A phenylalanine on one of the target's helices sat at the centre of the binding site, surrounded by side chains from the framework and all three CDR loops of a nanobody. The target was an XRE family transcriptional regulator from Burkholderiales. Nothing here was measured experimentally: both the structures and the effects on binding were computed.

Target sequence: MREKRRATTLTRARAFGQRASDVRVDWFRLLDQLKDEGYSLYDVSFFTEIPKSTLIGYKNGSQPPYHQGLCLVQFWAEATGNGIADVPTVNQFSFMA

Starting nanobody sequence: QVQLVESGGGLVQAGGSLRLSCAASGYISSFPILGWFRQAPGKEREGVAAMFNRNGRLLYADSVKGRFTISRDKGKNTVYLQMDSLKPEDTATYYCAAITRSSGGGAIRHWGQGTQVTVSS

Here is the predicted structure of the unmutated complex.
Amino acid sequence: MREKRRATTLTRARAFGQRASDVRVDWFRLLDQLKDEGYSLYDVSFFTEIPKSTLIGYKNGSQPPYHQGLCLVQFWAEATGNGIADVPTVNQFSFMA
Amino acid sequence: QVQLVESGGGLVQAGGSLRLSCAASGYISSFPILGWFRQAPGKEREGVAAMFNRNGRLLYADSVKGRFTISRDKGKNTVYLQMDSLKPEDTATYYCAAITRSSGGGAIRHWGQGTQVTVSS
Repeated sequence: MREKRRATTLTRARAFGQRASDVRVDWFRLLDQLKDEGYSLYDVSFFTEIPKSTLIGYKNGSQPPYHQGLCLVQFWAEATGNGIADVPTVNQFSFMA
Repeated sequence: QVQLVESGGGLVQAGGSLRLSCAASGYISSFPILGWFRQAPGKEREGVAAMFNRNGRLLYADSVKGRFTISRDKGKNTVYLQMDSLKPEDTATYYCAAITRSSGGGAIRHWGQGTQVTVSS
């Protein structure tokens, strides 16, 4: 049951008064999780209608516009069986290893 | 356990039509996504058409829009791909796919053995 204790990372950040702008979707990890589930970037491109070249950009740090980000998160949740609250996140100021 | 068997492939002249069928041994209505994929020799597998069961949304590859139609039989475990105005570029092995969830949070994908479609010029 992998969704237990980390299912609320983004929700927990908002509950503790952290700004939403300080926590962002980790698009690399999201796309990497889809790859681990057997979805190539071709597959993701097909299901989200986002060009493959654009998805490569998101994997490399480009930020999707809201609509495409929503499509990616919705597909990710459907394809992996995770809830939206389980979406991988990164704090944009927390880049220390 | 779900098994998928494709049928309806064959040799057809350009401009012709074929209807592919995918019979499932399990309940396909429980799958979030049903779809058709294809792979030509030496090329990557590509999505052709998909159906999202929750909202009924249909997706098509740009190369087949207006020519191909995905559907399913109400009350049967069968998914169809109607292929009209076929082109030699549509020549490929076509696979039916059903995407499911598991209690472990991962999706389980089921693939058929494939059916060959060959479009002659």

Residues are numbered sequentially along each chain, without an antibody numbering scheme. In the starting model, binder residues Ile33, Phe37, Ala50, Phe52, Leu59 and Ile99 enclosed that phenylalanine, target Phe47. Around this nonpolar core, binder Arg45 and Arg109 formed salt bridges with target Asp43, binder Arg57 with target Glu49, and binder Arg54 with target Glu78. Each variant was made by editing the best nanobody so far, called the baseline, and was compared with it.

## Variant 1: CDR1 and CDR2

With Pro32Val, Ile33Thr and Leu59Lys together, the design came out behind in the prediction. Binder Ile33 and Leu59 had both rested on target Phe47, while Pro32 only grazed target Glu78. The variant could not be placed reliably. Two polar replacements beside an aromatic ring were a plausible cause, although no edit was isolated.

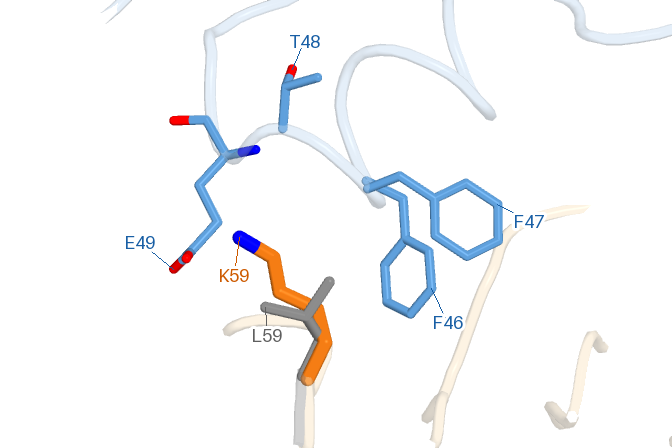
Leu59Lys laid onto the baseline pose, with the old side chain in gray, the new one in orange, and target Phe46, Phe47, Thr48 and Glu49 in blue. Only one of the repeated predictions is pictured each time, with dashes for its possible hydrogen bonds; a bond that most other predictions lack is treated as absent in the text.

## Variant 2: position 99

Ile99Val, in CDR3, made the modelled interface deteriorate. The isoleucine had lain against target Tyr39 and Phe47, and with valine no dependable binding arrangement emerged. Valine keeps the branching but is one carbon smaller, so it may have left a gap beside the two rings.

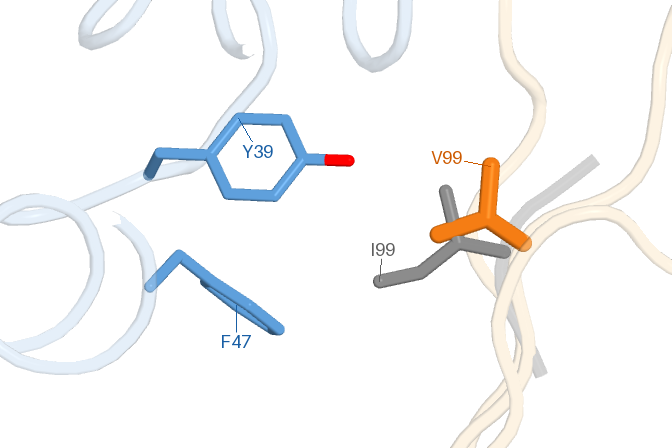
Ile99Val superimposed on the baseline pose, beside target Tyr39 and Phe47.

## Variant 3: position 59

The CDR2 edit Leu59Ile came out ahead in the prediction and was carried forward. Isoleucine kept leucine's contacts with target Phe47 and Glu49 and added target Phe46. Elsewhere, binder Ala107 gained a backbone hydrogen bond with target Thr80. Because leucine and isoleucine are isomers, the benefit probably came from a shape better matched to the paired phenylalanines.

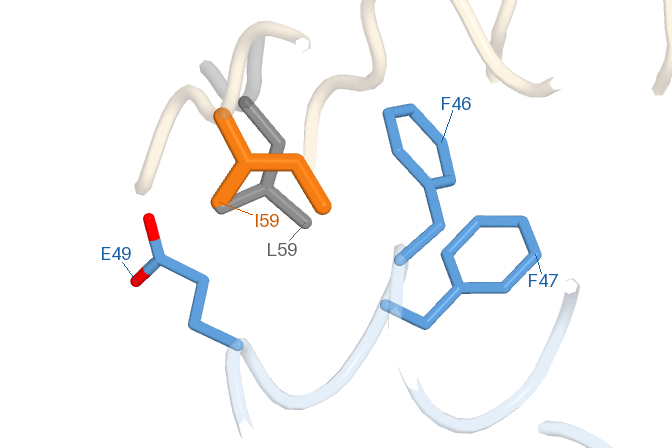
Leu59Ile beside target Phe46, Phe47 and Glu49.

## Variant 4: position 109

The modelled interface deteriorated with Arg109Ile. This CDR3 arginine had done three jobs on the target: hydrogen bonding to the Gly38 backbone, lying against Tyr39 and pairing with Asp43. An isoleucine side chain can make neither polar interaction, which may partly explain why the variant's position was uncertain.

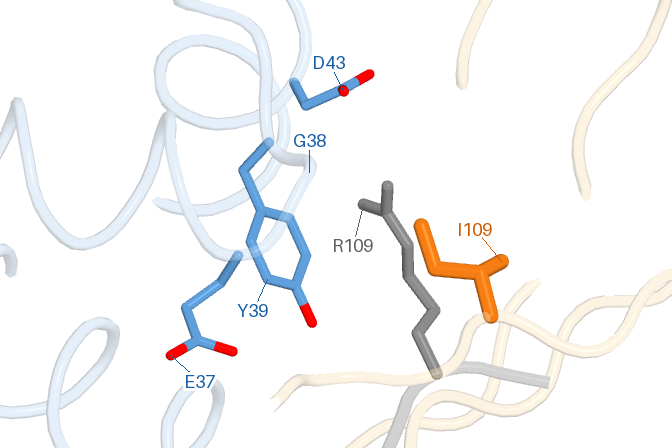
Arg109Ile near target Glu37, Gly38, Tyr39 and Asp43.

## Variant 5: CDR2 and CDR3

Combining Phe52Leu, Ile99Ser and Arg109Glu left the design behind in the prediction, without a well-defined complex. Binder Phe52 had contacted target Phe47, and binder Ile99 had met target Tyr39 and Ala79. Both lost nonpolar bulk, while the arginine paired with target Asp43 became an acid likely to repel it. Any of these could have contributed.

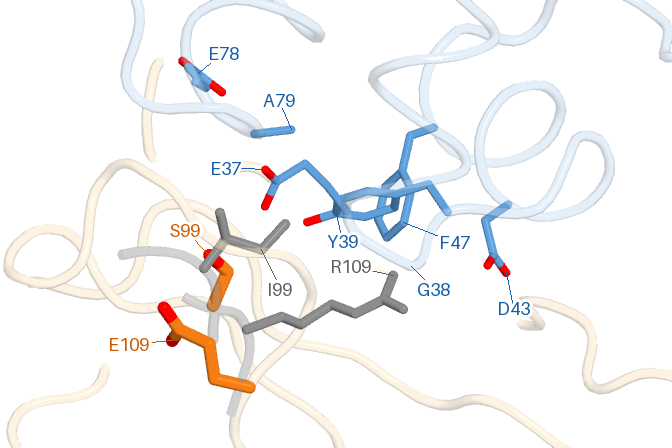
Arg109Glu and Ile99Ser among target residues including Tyr39, Asp43, Phe47 and Ala79.

## Variant 6: position 108

Ile108His left the prediction essentially unchanged and was not kept. Neither side chain at this CDR3 position held a lasting contact with the target, which probably explains why such different chemistry mattered so little.

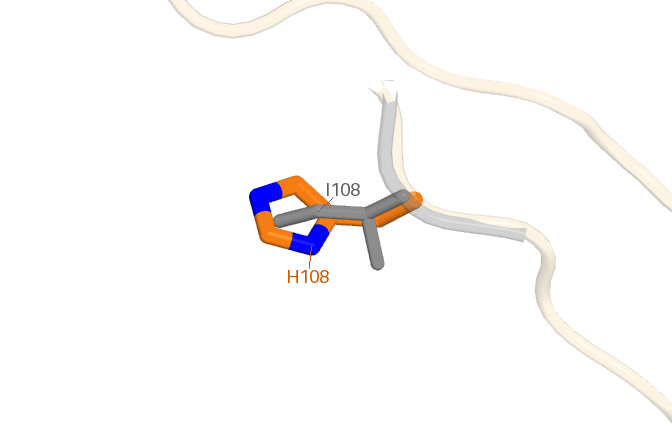
Ile108His, with no target residue near enough to be drawn.

## Variant 7: position 107

Ala107Gly finished about level in the prediction, so the baseline stood. The alanine had nestled against target Ala79 and Thr80, with a backbone hydrogen bond to the latter, whereas glycine only brushed target Glu37 and Ala79. Binder Ile33 and Arg101 also lost contact with target Glu78. A gained contact between binder Ile99 and target Phe47 may have offset these losses.

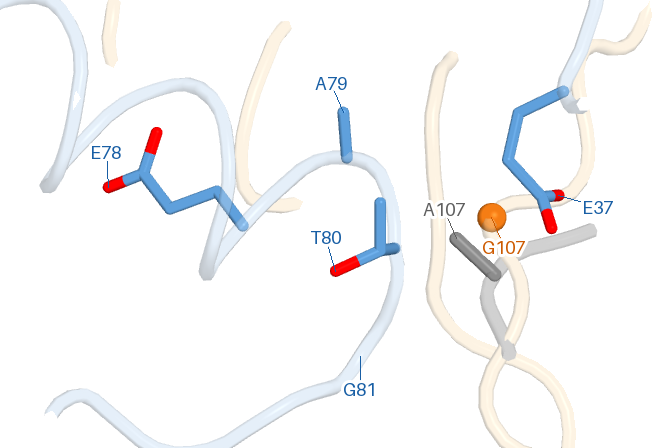
Ala107Gly beside target Glu37, Glu78, Ala79, Thr80 and Gly81.

## Variant 8: position 59

After Ile59Tyr, the modelled interface deteriorated sharply. Isoleucine had fitted against target Phe46, Phe47 and Glu49, but tyrosine gave no trustworthy placement. A site that accepted both leucine and isoleucine apparently had too little room for a large, rigid ring, despite its aromatic neighbours.

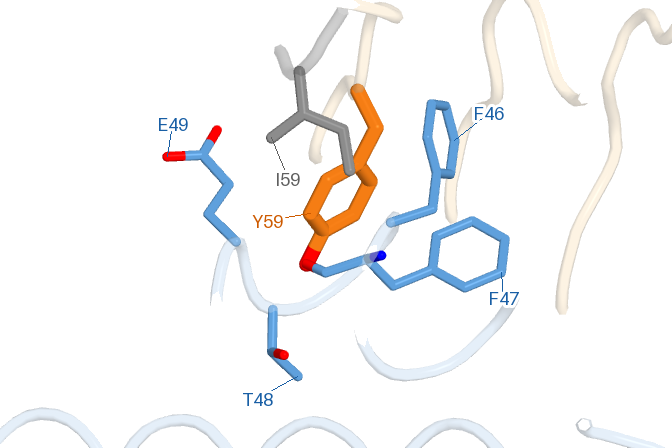
Ile59Tyr with target Phe46, Phe47, Thr48 and Glu49.

## Variant 9: position 32

Pro32Gln, in CDR1, improved the modelled interface and entered the baseline. Both residues leaned on target Glu78, so the contact changes lay elsewhere. Binder Arg54 reached target Gln74, and binder Lys65 paired with target Glu49. Meanwhile, binder Arg101 and Arg109 lost their salt bridges, and binder Ala107 left target Ala79. This mixed exchange did not clearly explain the gain.

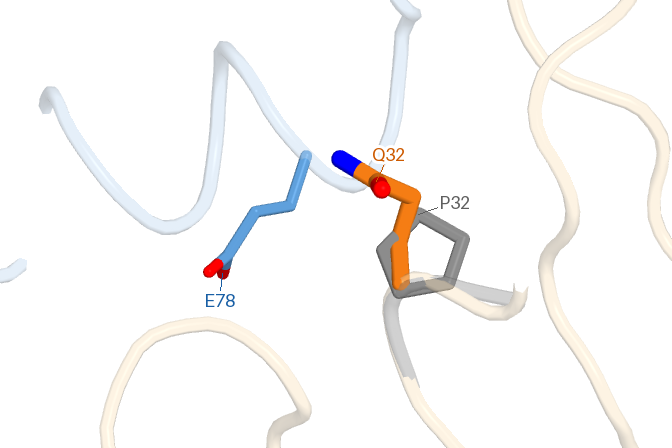
Pro32Gln next to target Glu78.

## Variant 10: position 109

Repeated on the new baseline, Arg109Ile came out far behind in the prediction, again with no reliable pose. Here the arginine had contacted target Tyr39 and the Gly38 backbone without pairing with Asp43. Loss of that salt bridge therefore could not be the whole explanation; the hydrogen bond or the side chain's shape probably mattered too.

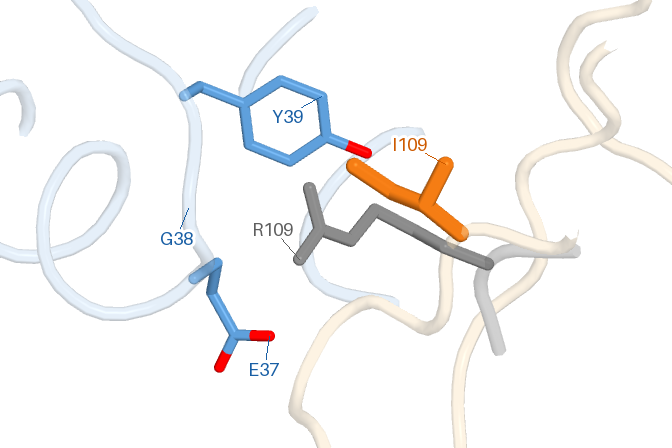
Arg109Ile overlaid on the baseline pose, near target Glu37, Gly38 and Tyr39.

## Variant 11: positions 106, 108 and 109

Gly106Arg, Ile108His and Arg109Ile together caused a large deterioration of the modelled interface and left its geometry uncertain. Binder Gly106 had only skimmed target Thr80 and Gly81, and binder Ile108 had no consistent partner. Arg109Ile was the likeliest cause, having done comparable damage alone.

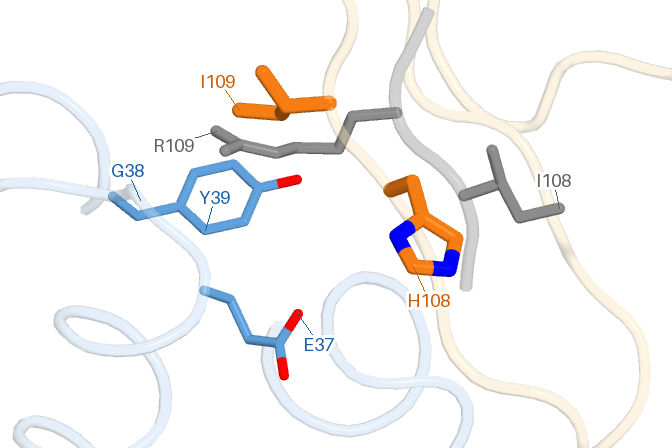
Arg109Ile and Ile108His with target Glu37, Gly38 and Tyr39.

## Variant 12: position 33

Ile33Leu put the design far behind in the prediction. The CDR1 isoleucine had spanned target Phe47, Phe75 and Glu78, and its isomer yielded no convincing complex. Moving the branch one carbon outward may have spoiled a close fit between the two phenylalanines, even with hydrophobicity preserved.

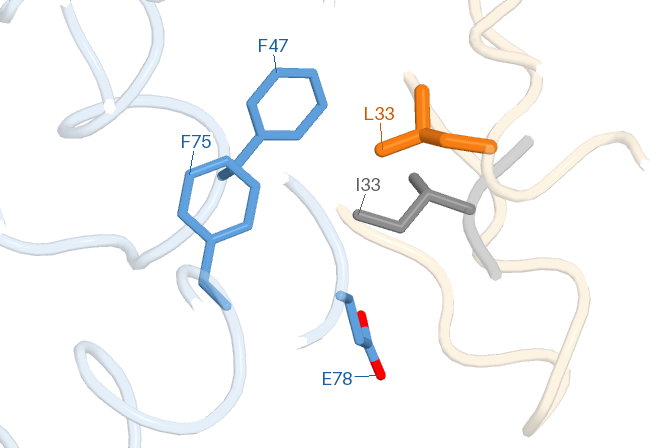
Ile33Leu among target Phe47, Phe75 and Glu78.

## Variant 13: positions 102, 106 and 109

The modelled interface deteriorated greatly with Ser102Gly, Gly106Arg and Arg109Ile, and the binder found no clear orientation. Binder Ser102 and Gly106 had made little or no target contact. Suspicion again fell on replacing the arginine beside target Gly38 and Tyr39, although altered loop flexibility could have contributed.

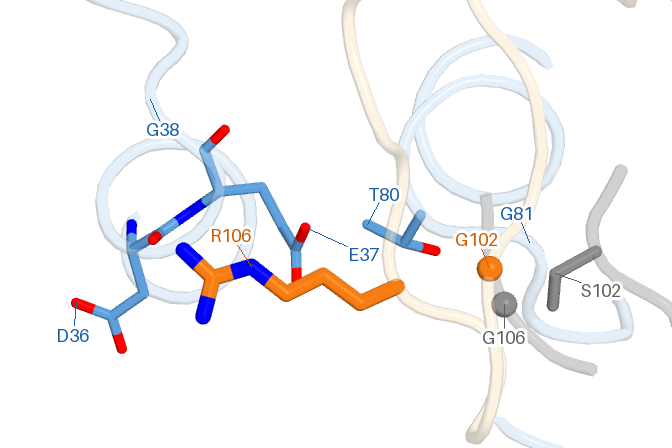
Gly106Arg and Ser102Gly laid onto the baseline pose, near target Asp36, Glu37, Gly38, Thr80 and Gly81.

## Variant 14: position 109

Arg109Ser came out behind in the prediction, though less severely than isoleucine on this baseline. Serine hydrogen bonded to target Tyr39, replacing arginine's packing there and its bond to target Gly38. The contacts of binder Arg54 with target Gln74 and binder Lys65 with target Glu49 also disappeared. A small polar residue seemed only a partial substitute.

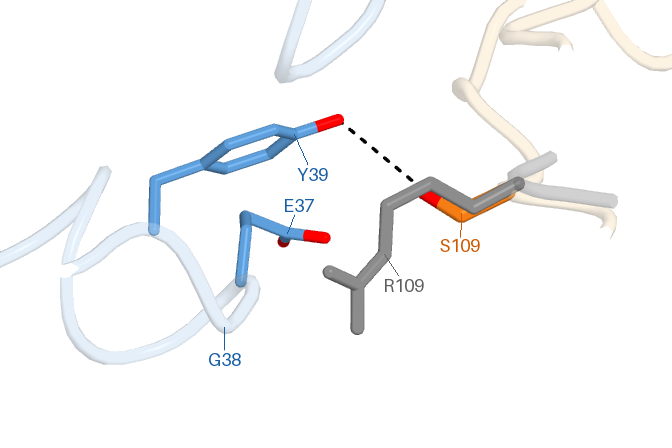
Arg109Ser beside target Glu37, Gly38 and Tyr39.

## Variant 15: position 50

A steep deterioration of the modelled interface followed Ala50Tyr. The methyl group of this CDR2 alanine had sat directly against target Phe46 and Phe47. Tyrosine, which gave no credible placement, probably needed space that those rings already occupied.

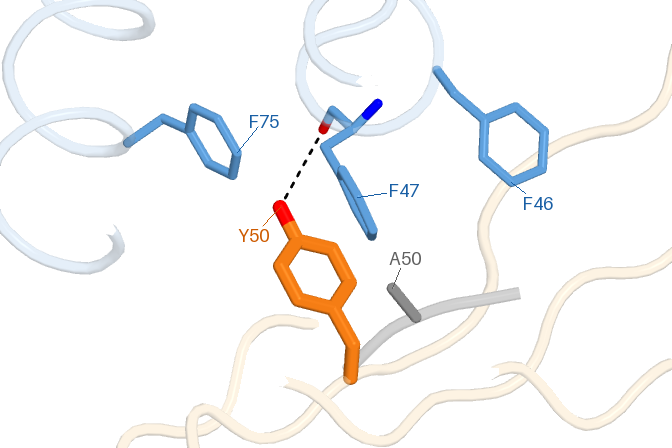
Ala50Tyr with target Phe46, Phe47 and Phe75.

## Variant 16: position 54

With Arg54Ile, the design fell behind in the prediction. The CDR2 arginine had rested on target Gln74 and paired with target Glu78, whereas isoleucine scarcely reached the glutamate. Binder Lys65 also lost its salt bridge to target Glu49. This acidic edge appeared to prefer a polar partner.

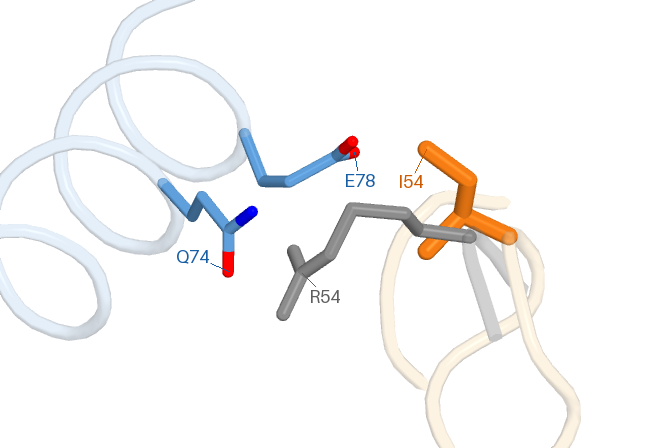
Arg54Ile near target Gln74 and Glu78.

## Variant 17: positions 100, 106 and 108

Thr100Ile, Gly106Arg and Ile108His together came out far ahead in the prediction, and all three were carried forward. Their own contacts explained little. Binder position 100 still had no stable partner, Arg106 grazed target Thr80 and Gly81 as glycine had, and binder His108 now brushed target Glu37 and Ala79.

Elsewhere, binder Arg109 regained its salt bridge with target Asp43, while binder Lys65 lost target Glu49. The edits may have repositioned CDR3, but none could be credited alone. Two had appeared in variant 11, where Arg109Ile could have masked a benefit.

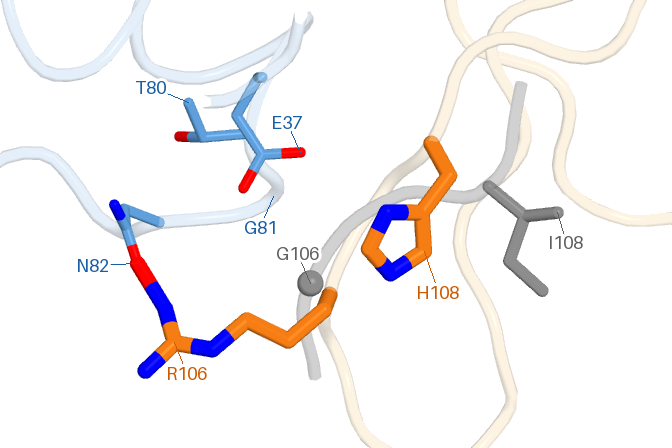
Gly106Arg and Ile108His beside target Glu37, Thr80, Gly81 and Asn82.

## Variant 18: position 52

Phe52Pro made the modelled interface deteriorate severely, leaving no dependable pose. The binder's ring had lain against target Phe47. Proline removes that aromatic surface and restricts the backbone, so lost packing and a distorted CDR2 were both plausible causes.

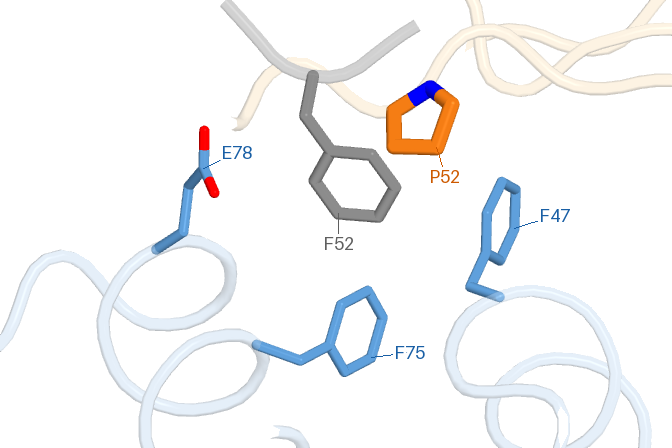
Phe52Pro near target Phe47, Phe75 and Glu78.

## Variant 19: positions 54, 59 and 109

Arg54Ser, Ile59Leu and Arg109Leu roughly tied with the baseline in the prediction and were not adopted. Binder Ser54 hydrogen bonded to target Glu78 in place of the salt bridge, and binder Leu59 retained target Phe46, Phe47 and Glu49. Binder Leu109 kept only the packing against target Tyr39, while binder Phe37 gained contact with target Asp43. Arginine at 109 was thus replaceable in this setting. Leucine may have fitted better than isoleucine, although the accompanying edits and different baseline prevented a direct comparison.

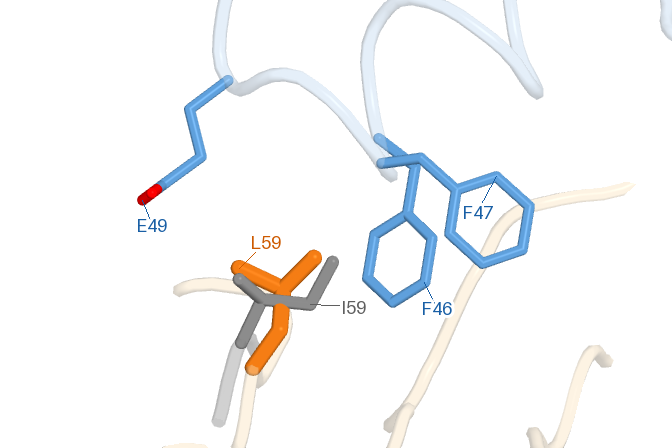
Ile59Leu with target Phe46, Phe47 and Glu49.

## The final design and the target's preferences

Variant 17 was the best design overall, far ahead of the start in the prediction and with a confidently modelled interface. It carried Pro32Gln, Leu59Ile, Thr100Ile, Gly106Arg and Ile108His.

Final nanobody sequence: QVQLVESGGGLVQAGGSLRLSCAASGYISSFQILGWFRQAPGKEREGVAAMFNRNGRLIYADSVKGRFTISRDKGKNTVYLQMDSLKPEDTATYYCAAIIRSSGGRAHRHWGQGTQVTVSS

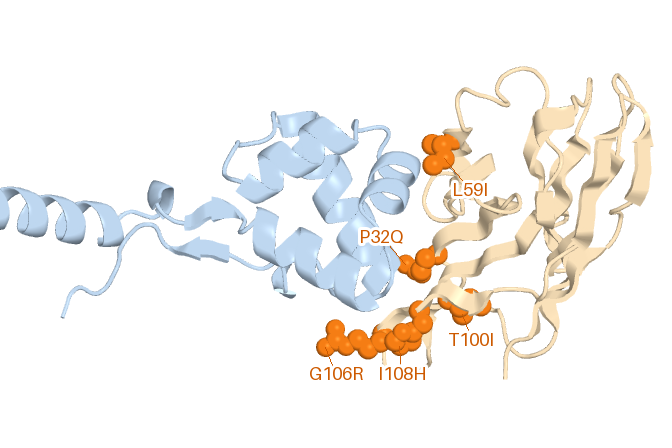
The whole final complex, with the target in pale blue, the binder in pale orange and the side chains that differ from the start as orange spheres.

The predictions favored a closely fitted nonpolar surface around target Phe46, Phe47 and Phe75, supplied by binder Ile33, Phe37, a small Ala50, an aromatic Phe52 and an aliphatic residue at 59. Binder Ile99 extended this surface to target Tyr39 and Ala79.

At the rim, they favored polar partners for the target's acids, with binder Arg45 facing target Asp43, binder Arg57 facing target Glu49, and a hydrogen bond donor at binder position 54 facing target Glu78. Binder position 109 did best when it packed against target Tyr39, as arginine did and leucine did in one combination. Binder Gln32 and the trio of Ile100, Arg106 and His108 were also favored, for less evident reasons.

The binder changes to avoid, according to the predictions, were tyrosine at 50 or 59, proline at 52, a shorter side chain at 99, isoleucine at 54, isoleucine or serine at 109, and even the seemingly conservative leucine at 33.